# Reshaping an antibody against CheW

A phenylalanine on a β-strand, just after a pair of aspartates, is the landmark of this site on CheW from Natrialbaceae. The binder is an antibody Fv. All structures and binding outcomes here are computed, not measured, and may be mistaken.

Target sequence: MSTTKQTTDDLRTNVLEFALGENRYCVDIGYIAEIVDTADLTAVPNTADHVEGVMDLRGETTKIVNLRKIFGEDDGETLGSRIIVFKRKQDSKERIGWLADEVNQVREIQLQEVDTSVEGDGIAGVIRRDDDFVLWINPTDVRV

Starting design: VH: EVQLQQSGAELVKAGASVKLSCPASGLTVIISRSHWVKQRPEQGLEWIGRIKMYKGTTKFDPKFQGKATITADTSSNTAYLQLSSLTSEDTAVYYCARTWEIYTTYWGQGTTLTVSS VL: DIQMTQSSSSFSVSLGDRVTITCKATEDIKKSVAWYQQKPGSAPRLLISGASTLETGVPSRFSGSGSGKDYTLSITSLQTEDVATYYCQQNRKGKWTFGGGTKLEIK

The two are predicted to dock like this:
């Protein structure tokens, strides 16, 4: 075995697809600790508008971020039905969760199909699907 | 850098229509929305409506339904405002604004529309 | 639809004053509020978003607060360049509504 393999196998990753309003999103599953149903949140005073509150998950306080508000998809209705809970970042005091309208499926993507020329707050890239798009989000870059 | 360069001033006769343009650069069409805002001389700001640039869906203030049409051209990253059946009440500065999240909004310089009798 | 009412159309002010401008919504808008400054001949300038988040480059003498239906823009130690018209704006539910504006005038 004499050849170092080119990074073809490293050009693939698994993402969780989810929905907010009219748009579809995805995030690398490597960031995700768990997915839970939305329950009553405890409001926290003096937090940013997009922070809906906190939730206790097995003794850990999880801060719940409303991506609809961040991305201007807020319709004034009730909260999304699911929470995507992320693994605690190194040196972070708190876990973060995102409200989502739907959590769809895990898909494998080839990184070369991702258009990375489209950058923005937390957006790592765009994947086109059937005359629509899926926004690939880097959770480390999303406001908390 | 994000720039919104609105079309130049317009002088148009009452009863006609006009189409104002707002090309943008430095900003993706995919997740952004374009808003249009009217300001009459010595008056406040009035929101007209917005379009999601890629999806093409719109929302309007009820006051402007039937008066205003908002469209987008994704290939040129341009939003348009068309006003119909012009009257002196339509004499105003029209601003476009582009946003992709609630914390960031970019404004054009405004287009002055004068409606003559 | 949501309406926004600014309590005063103008204030007479002096340099160094603390100025407070209030805005009331017809329903709970959950801090979906922006504040804008506008000078004659210029486009509106965003100062505050999300009721209290200061836009980059805005002086720290500006601050925003409020919740529910009631929101406030404060300017501490008014400077000459702060003489302008100020608008609140709700941005809940994908629509915008501006308040009527409050003009600051030097006494």
């Amino acid at each position: 075995m004499s050849t170092t393999k080119q990074t073809t196998d490293d050009l693939r990753t698994n993402v969780l697809e989810f929905a907010l309003g009219e748009n579809r999103y995805c995030v690398d599953i490597g960031y995700i600790a768990e997915i839970v149903d939305t329950a009553d949140l405890t409001a926290v005073p003096n937090t940013a508008d997009h922070v809906e509150g906190v939730m206790d998950l097995r003794g850990e306080t999880t801060k719940i971020v409303n991506l609809r508000k961040i991305f201007g998809e807020d319709d004034g209705e009730t909260l999304g039905s699911r929470i995507i809970v992320f693994k605690r970042k190194q040196d972070s005091k708190e876990r973060i969760g995102w409200l989502a309208d739907e959590v769809n499926q895990v898909r494998e993507i080839q990184l070369q199909e991702v258009d990375t020329s489209v950058e923005g707050d937390g957006i790592a890239g765009v994947i086109r699907r059937d005359d629509d798009f899926v926004l690939w989000i880097n959770p480390t870059d999303v406001r908390v | 850098e994000v720039q919104l360069q609105q079309s130049g001033a317009e002088l148009v006769k009452a009863g006609a229509s006009v189409k104002l343009s707002c090309p943008a650069s430095g900003l993706t069409v995919i997740i952004s929305r374009s808003h249009w805002v009217k300001q009459r001389p010595e008056q406040g700001l009035e929101w007209i409506g917005r379009i999601k640039m890629y999806k093409g869906t719109t929302k309007f203030d009820p006051k402007f339904q039937g008066k205003a049409t908002i469209t987008a051209d994704t290939s040129s990253n341009t939003a348009y405002l068309q006003l119909s059946s012009l009257t002196s009440e339509d004499t105003a500065v029209y601003y476009c604004a582009r946003t992709w999240e609630i914390y960031t909004t970019y404004w054009g310089q405004g287009t002055t529309l004068t409606v003559s009798s | 639809d949501i309406q926004m009412t600014q309590s005063s159309s103008s204030f007479s002010v002096s340099l160094g004053d603390r100025v407070t401008i209030t805005c009331k919504a017809t329903e709970d808008i959950k801090k979906s509020v922006a504040w804008y400054q506008q000078k004659p001949g210029s486009a509106p300038r965003l100062l505050i978003s999300g009721a209290s988040t200061l836009e980059t480059g805005v002086p720290s003498r500006f601050s925003g607060s409020g919740s529910g239906k009631d929101y406030t823009l404060s300017i501490t130690s008014l400077q000459t360049e702060d003489v302008a018209t100020y608008y609140c704006q709700q941005n809940r539910k994908g629509k915008w509504t501006f308040g009527g504006g409050t003009k600051l005038e030097i006494k």

H: and L: mark the antibody's heavy and light chains, each numbered sequentially, and unprefixed residues belong to CheW. Each mutant is built on and compared with the baseline, the best design so far.

## H:Y103→K/L:K31→Y

Problem: What happens when lysine enters CDR-H3 and tyrosine enters CDR-L1?

Solution: The mutant underperforms in silico. In the baseline, H:Y103 hydrogen-bonds to H50 and lies against H50 and R143, while L:K31 rests on D49. The mutant has no reliable pose, but it may suffer from putting positive charge near R143 or removing it near D49.

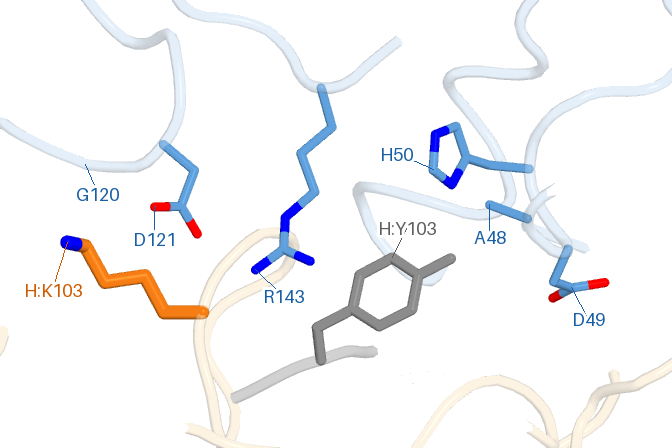
H:Y103→K laid onto the baseline pose near H50 and R143, with the old side chain gray, the new one orange and target residues blue. In every panel, a dashed line is a polar contact in that particular model; only those that persist from model to model count as bonds in the text.

## L:K30→Y

Problem: How does tyrosine fare at this CDR-L1 position?

Solution: It underperforms badly in silico. L:K30 only grazes D49 and K69, and the mutant cannot be placed with confidence. Such light contacts do not explain so large a loss.

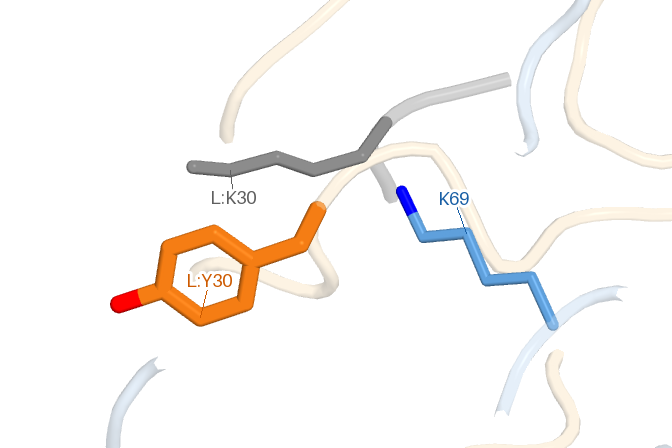
L:K30→Y beside K69.

## H:K52→F/L:S32→R

Problem: What comes of phenylalanine in CDR-H2 with arginine in CDR-L1?

Solution: In silico, the pair underperforms. H:K52 forms salt bridges with E22 and E73, which phenylalanine cannot do, whereas L:S32 merely brushes D49. Lost charge pairing is a plausible cause, though the pose is uncertain and neither swap is tested alone.

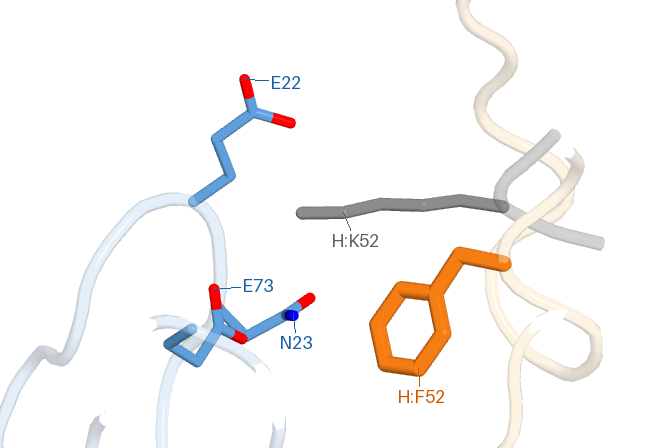
H:K52→F near E22, N23 and E73.

## H:E101→R/L:R92→Q

Problem: What if a CDR-H3 charge is reversed and a CDR-L3 charge removed?

Solution: The mutant roughly matches the baseline in silico and is not kept. H:E101 pairs with R143 but sits near the like-charged D121. Arginine instead bridges to D121 and hydrogen-bonds to the E119 backbone. Glutamine removes both L:R92's salt bridge to D74 and its like-charge encounter with K69. The H:K52 bridge to E73 also goes, so gains and losses may cancel.

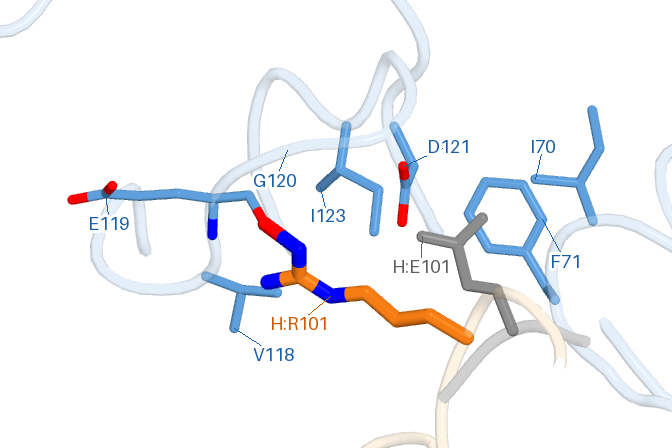
H:E101→R beside E119, G120 and D121.

## H:Y103→R/H:T104→S

Problem: How do these adjacent CDR-H3 swaps fare?

Solution: They underperform by a wide margin in silico, with no dependable pose. H:T104 has no steady target contact, while arginine replaces the ring lying on H50 and R143. As with lysine, repulsion from R143 is possible but unproven.

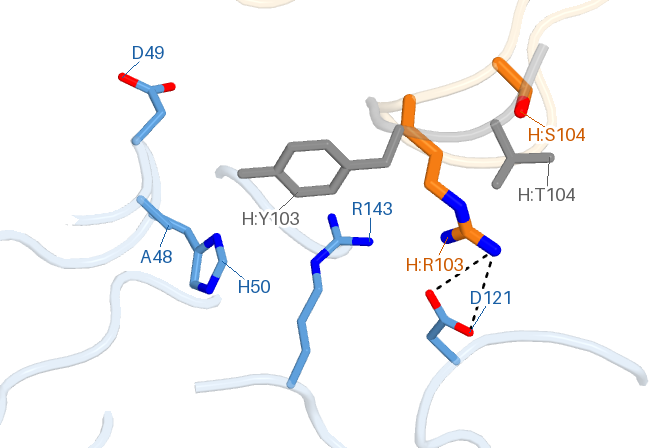
H:Y103→R/H:T104→S near H50, D121 and R143.

## H:Y103→F/L:R92→F

Problem: What do phenylalanines in CDR-H3 and CDR-L3 do together?

Solution: This mutant underperforms in silico. It gives up the hydroxyl that bonds to H50 and the charge that pairs with D74. Without a trustworthy pose, this result alone cannot tell the two effects apart.

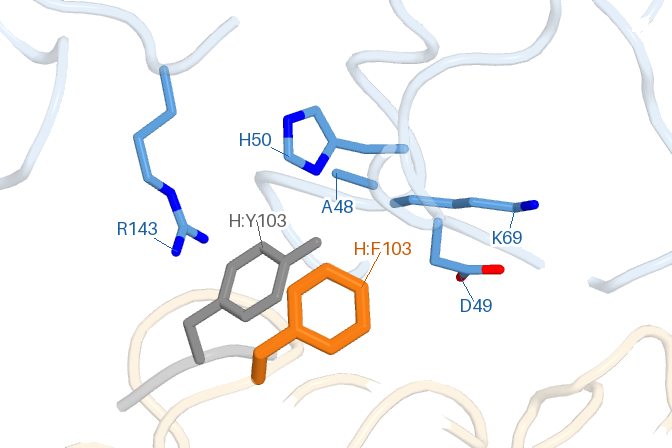
H:Y103→F near D49, H50 and R143.

## H:I30→L/H:I31→T

Problem: What follows from replacing neighbouring isoleucines in CDR-H1?

Solution: The design underperforms heavily in silico and has no convincing pose. H:I30 normally sits on V126 and F133, and H:I31 on I123 and L135. Leucine branches differently and threonine is smaller and more polar, so either could spoil the fit to this hydrophobic patch.

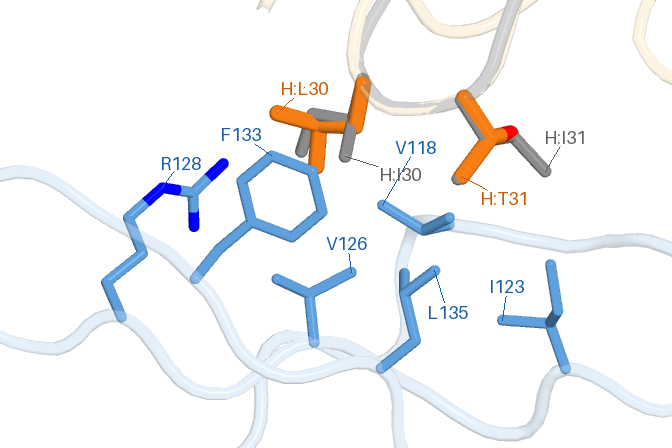
H:I30→L/H:I31→T facing I123, V126, F133 and L135.

## H:I31→T/H:Y103→W

Problem: How does that threonine fare alongside tryptophan in CDR-H3?

Solution: In silico, the mutant underperforms severely, and its placement is uncertain. Both mutants carrying H:T31 fare poorly, suggesting that I123 and L135 prefer a nonpolar partner. The larger ring might also crowd H50 and R143.

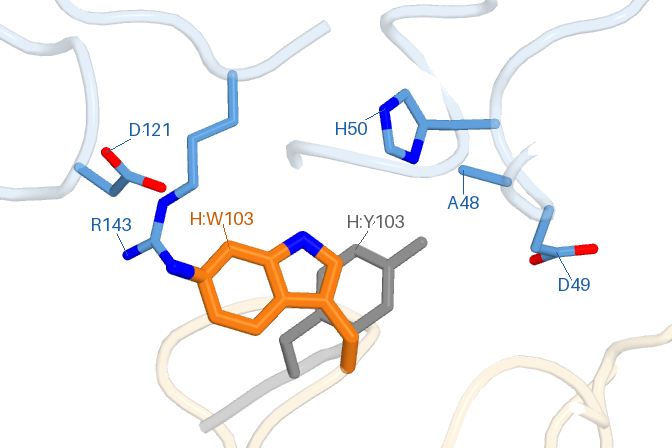
H:Y103→W near H50, D121 and R143.

## H:Y103→F

Problem: What does removing the tyrosine hydroxyl do by itself?

Solution: The mutant outperforms by a large margin in silico and becomes the baseline. The ring keeps R143 but loses the hydrogen bond to H50, and the pose shifts. H:I31 reaches N23, H:E101 meets I70, and L:K30 forms a backbone hydrogen bond with D49. Salt bridges from H:K52 to E22, H:K55 to D132 and L:R92 to D74 disappear.

The benefit may come from reseating the whole antibody. The result also points to L:R92→F as the liability in the earlier pairing.

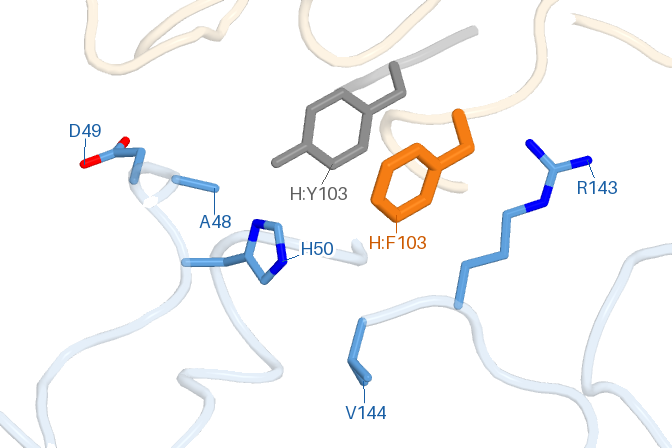
H:Y103→F near H50 and R143.

## H:G26→S/H:W100→M

Problem: What happens with serine in CDR-H1 and methionine in CDR-H3?

Solution: The pair underperforms sharply in silico, leaving no credible pose. H:W100 now spreads across F71, G120, D121 and I123, while H:G26 just skims E119. Flexible methionine may fit poorly, or the loop may need glycine's backbone freedom.

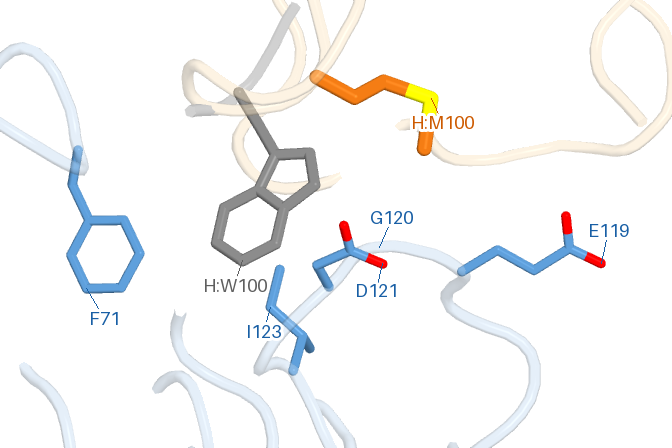
H:W100→M near F71, G120, D121 and I123.

## H:R33→W/H:E101→F

Problem: How do aromatics fare in place of charges in CDR-H1 and CDR-H3?

Solution: They greatly underperform in silico. Tryptophan retains H:R33's contact with G72 but not its hydrogen bond to the F71 backbone. Phenylalanine lies on F71, D121 and I123, giving up H:E101's contact with I70, and H:W100 loses F71 and D121. The rings may displace useful interactions.

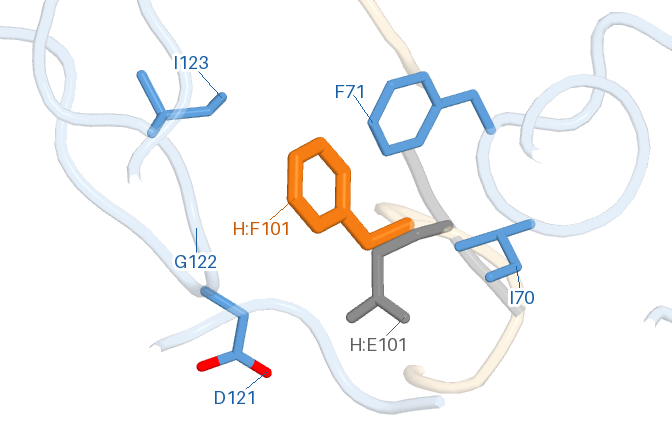
H:E101→F among I70, F71, D121 and I123.

## H:T28→V/H:I30→F

Problem: What do valine and phenylalanine do in CDR-H1?

Solution: In silico, this mutant underperforms by a long way. Valine sits on V118 as threonine does. Phenylalanine keeps H:I30's contact with F133 but trades V126 for R128. The ring may be too bulky for this patch, although its effect is not isolated.

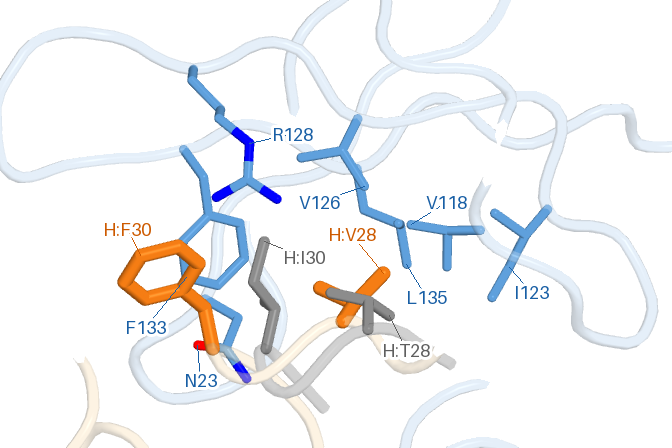
H:T28→V/H:I30→F near V118, V126, R128 and F133.

## H:W100→I/H:E101→D

Problem: What if these CDR-H3 neighbours both shrink?

Solution: The mutant outperforms in silico and is carried forward. Isoleucine rests on E119, abandoning tryptophan's broad footprint. Aspartate keeps I70 and F71 and adds a hydrogen bond to the D121 backbone. Elsewhere, H:R50 pairs with D74 and H:K52 regains its bridge to E22.

Smaller side chains may let the loop settle closer, though the credit belongs to the pair. Losing tryptophan is evidently tolerable here, so that alone may not explain the methionine mutant.

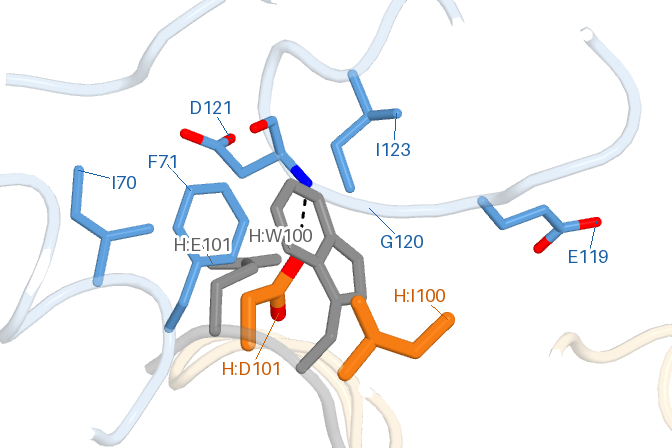
H:W100→I/H:E101→D beside I70, F71, E119 and D121.

## H:R33→K/H:K55→R

Problem: What comes of exchanging arginine and lysine between CDR-H1 and CDR-H2?

Solution: The exchange outperforms in silico and becomes the baseline. H:K33 preserves the hydrogen bond to the F71 backbone and adds a salt bridge to E73. H:R55 keeps the bond to the E22 backbone while also bonding to N23, pairing with D132 and lying against E22 and F133.

Arginine's broad guanidinium can engage several partners at once, which probably suits this spot, but either swap could account for the gain.

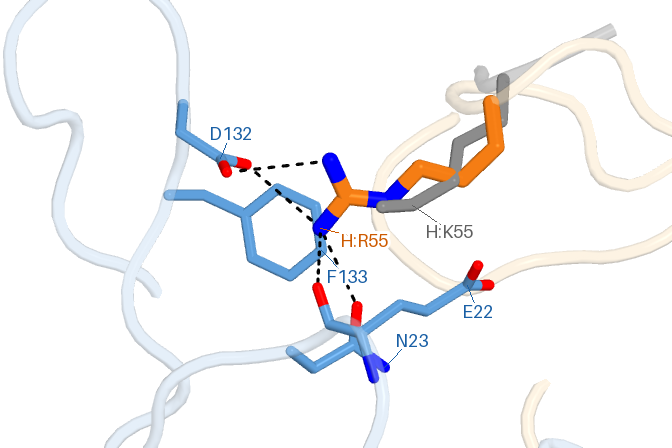
H:K55→R among E22, N23, D132 and F133.

## H:I30→V/H:I100→V

Problem: How does trimming isoleucine to valine in CDR-H1 and CDR-H3 turn out?

Solution: The mutant is about level in silico, so the baseline stays. H:V30 still covers V126 and F133, and H:V100 keeps E119 while adding G120. Both positions seem to accept a smaller β-branched side chain.

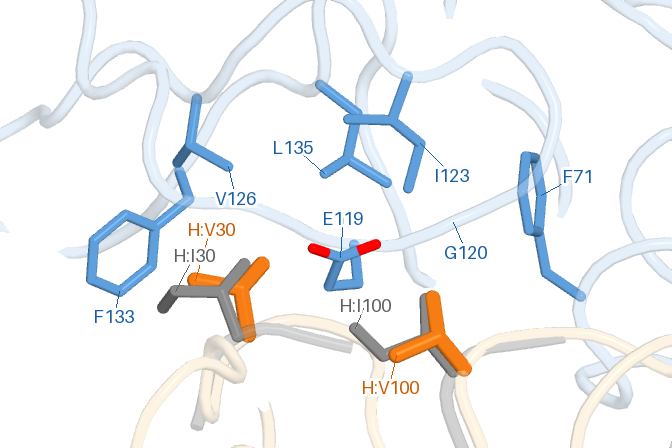
H:I30→V/H:I100→V near E119, G120, V126 and F133.

## The resulting design

The best design carries H:R33→K/H:K55→R/H:W100→I/H:E101→D/H:Y103→F. It far outperforms the start in silico, and its interface is predicted with confidence.

Final sequence: VH: EVQLQQSGAELVKAGASVKLSCPASGLTVIISKSHWVKQRPEQGLEWIGRIKMYRGTTKFDPKFQGKATITADTSSNTAYLQLSSLTSEDTAVYYCARTIDIFTTYWGQGTTLTVSS VL: DIQMTQSSSSFSVSLGDRVTITCKATEDIKKSVAWYQQKPGSAPRLLISGASTLETGVPSRFSGSGSGKDYTLSITSLQTEDVATYYCQQNRKGKWTFGGGTKLEIK

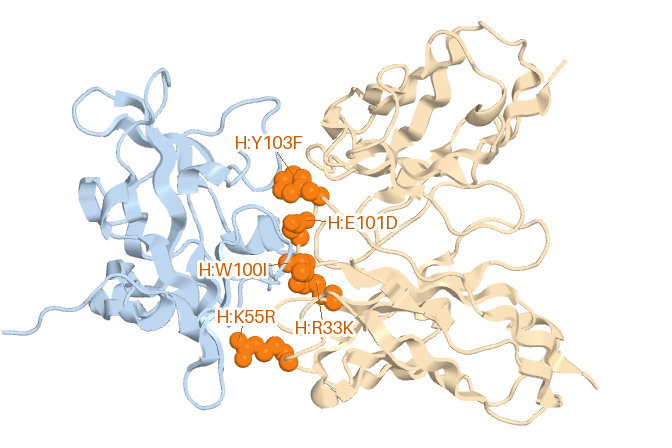
The final complex, with CheW pale blue, the antibody pale orange and side chains that differ from the start as orange spheres.

## What CheW wants from a binder

The predictions favor compact hydrophobic side chains on the strand patch: isoleucine or valine at H:30 against V126 and F133, and isoleucine at H:31 against L135 and F71. Next to it, they favor positive charges, with H:K33, H:K52 and H:R55 serving the acidic group of E22, E73, D75 and D132.

In CDR-H3, the models prefer isoleucine or valine at H:100 beside E119, aspartate at H:101 bonding to the D121 backbone, and phenylalanine at H:103 against R143, the only isolated improvement. H:I102 holds the I70 backbone. On the light chain, L:K30 and L:R92 engage D49, and L:K31 bonds to the N46 backbone.

The predictions argue against aromatics at L:30 and L:92. More tentatively, since these swaps come in pairs, they disfavor rings at H:30, H:33, H:52 and H:101, threonine at H:31 and positive charge at H:103.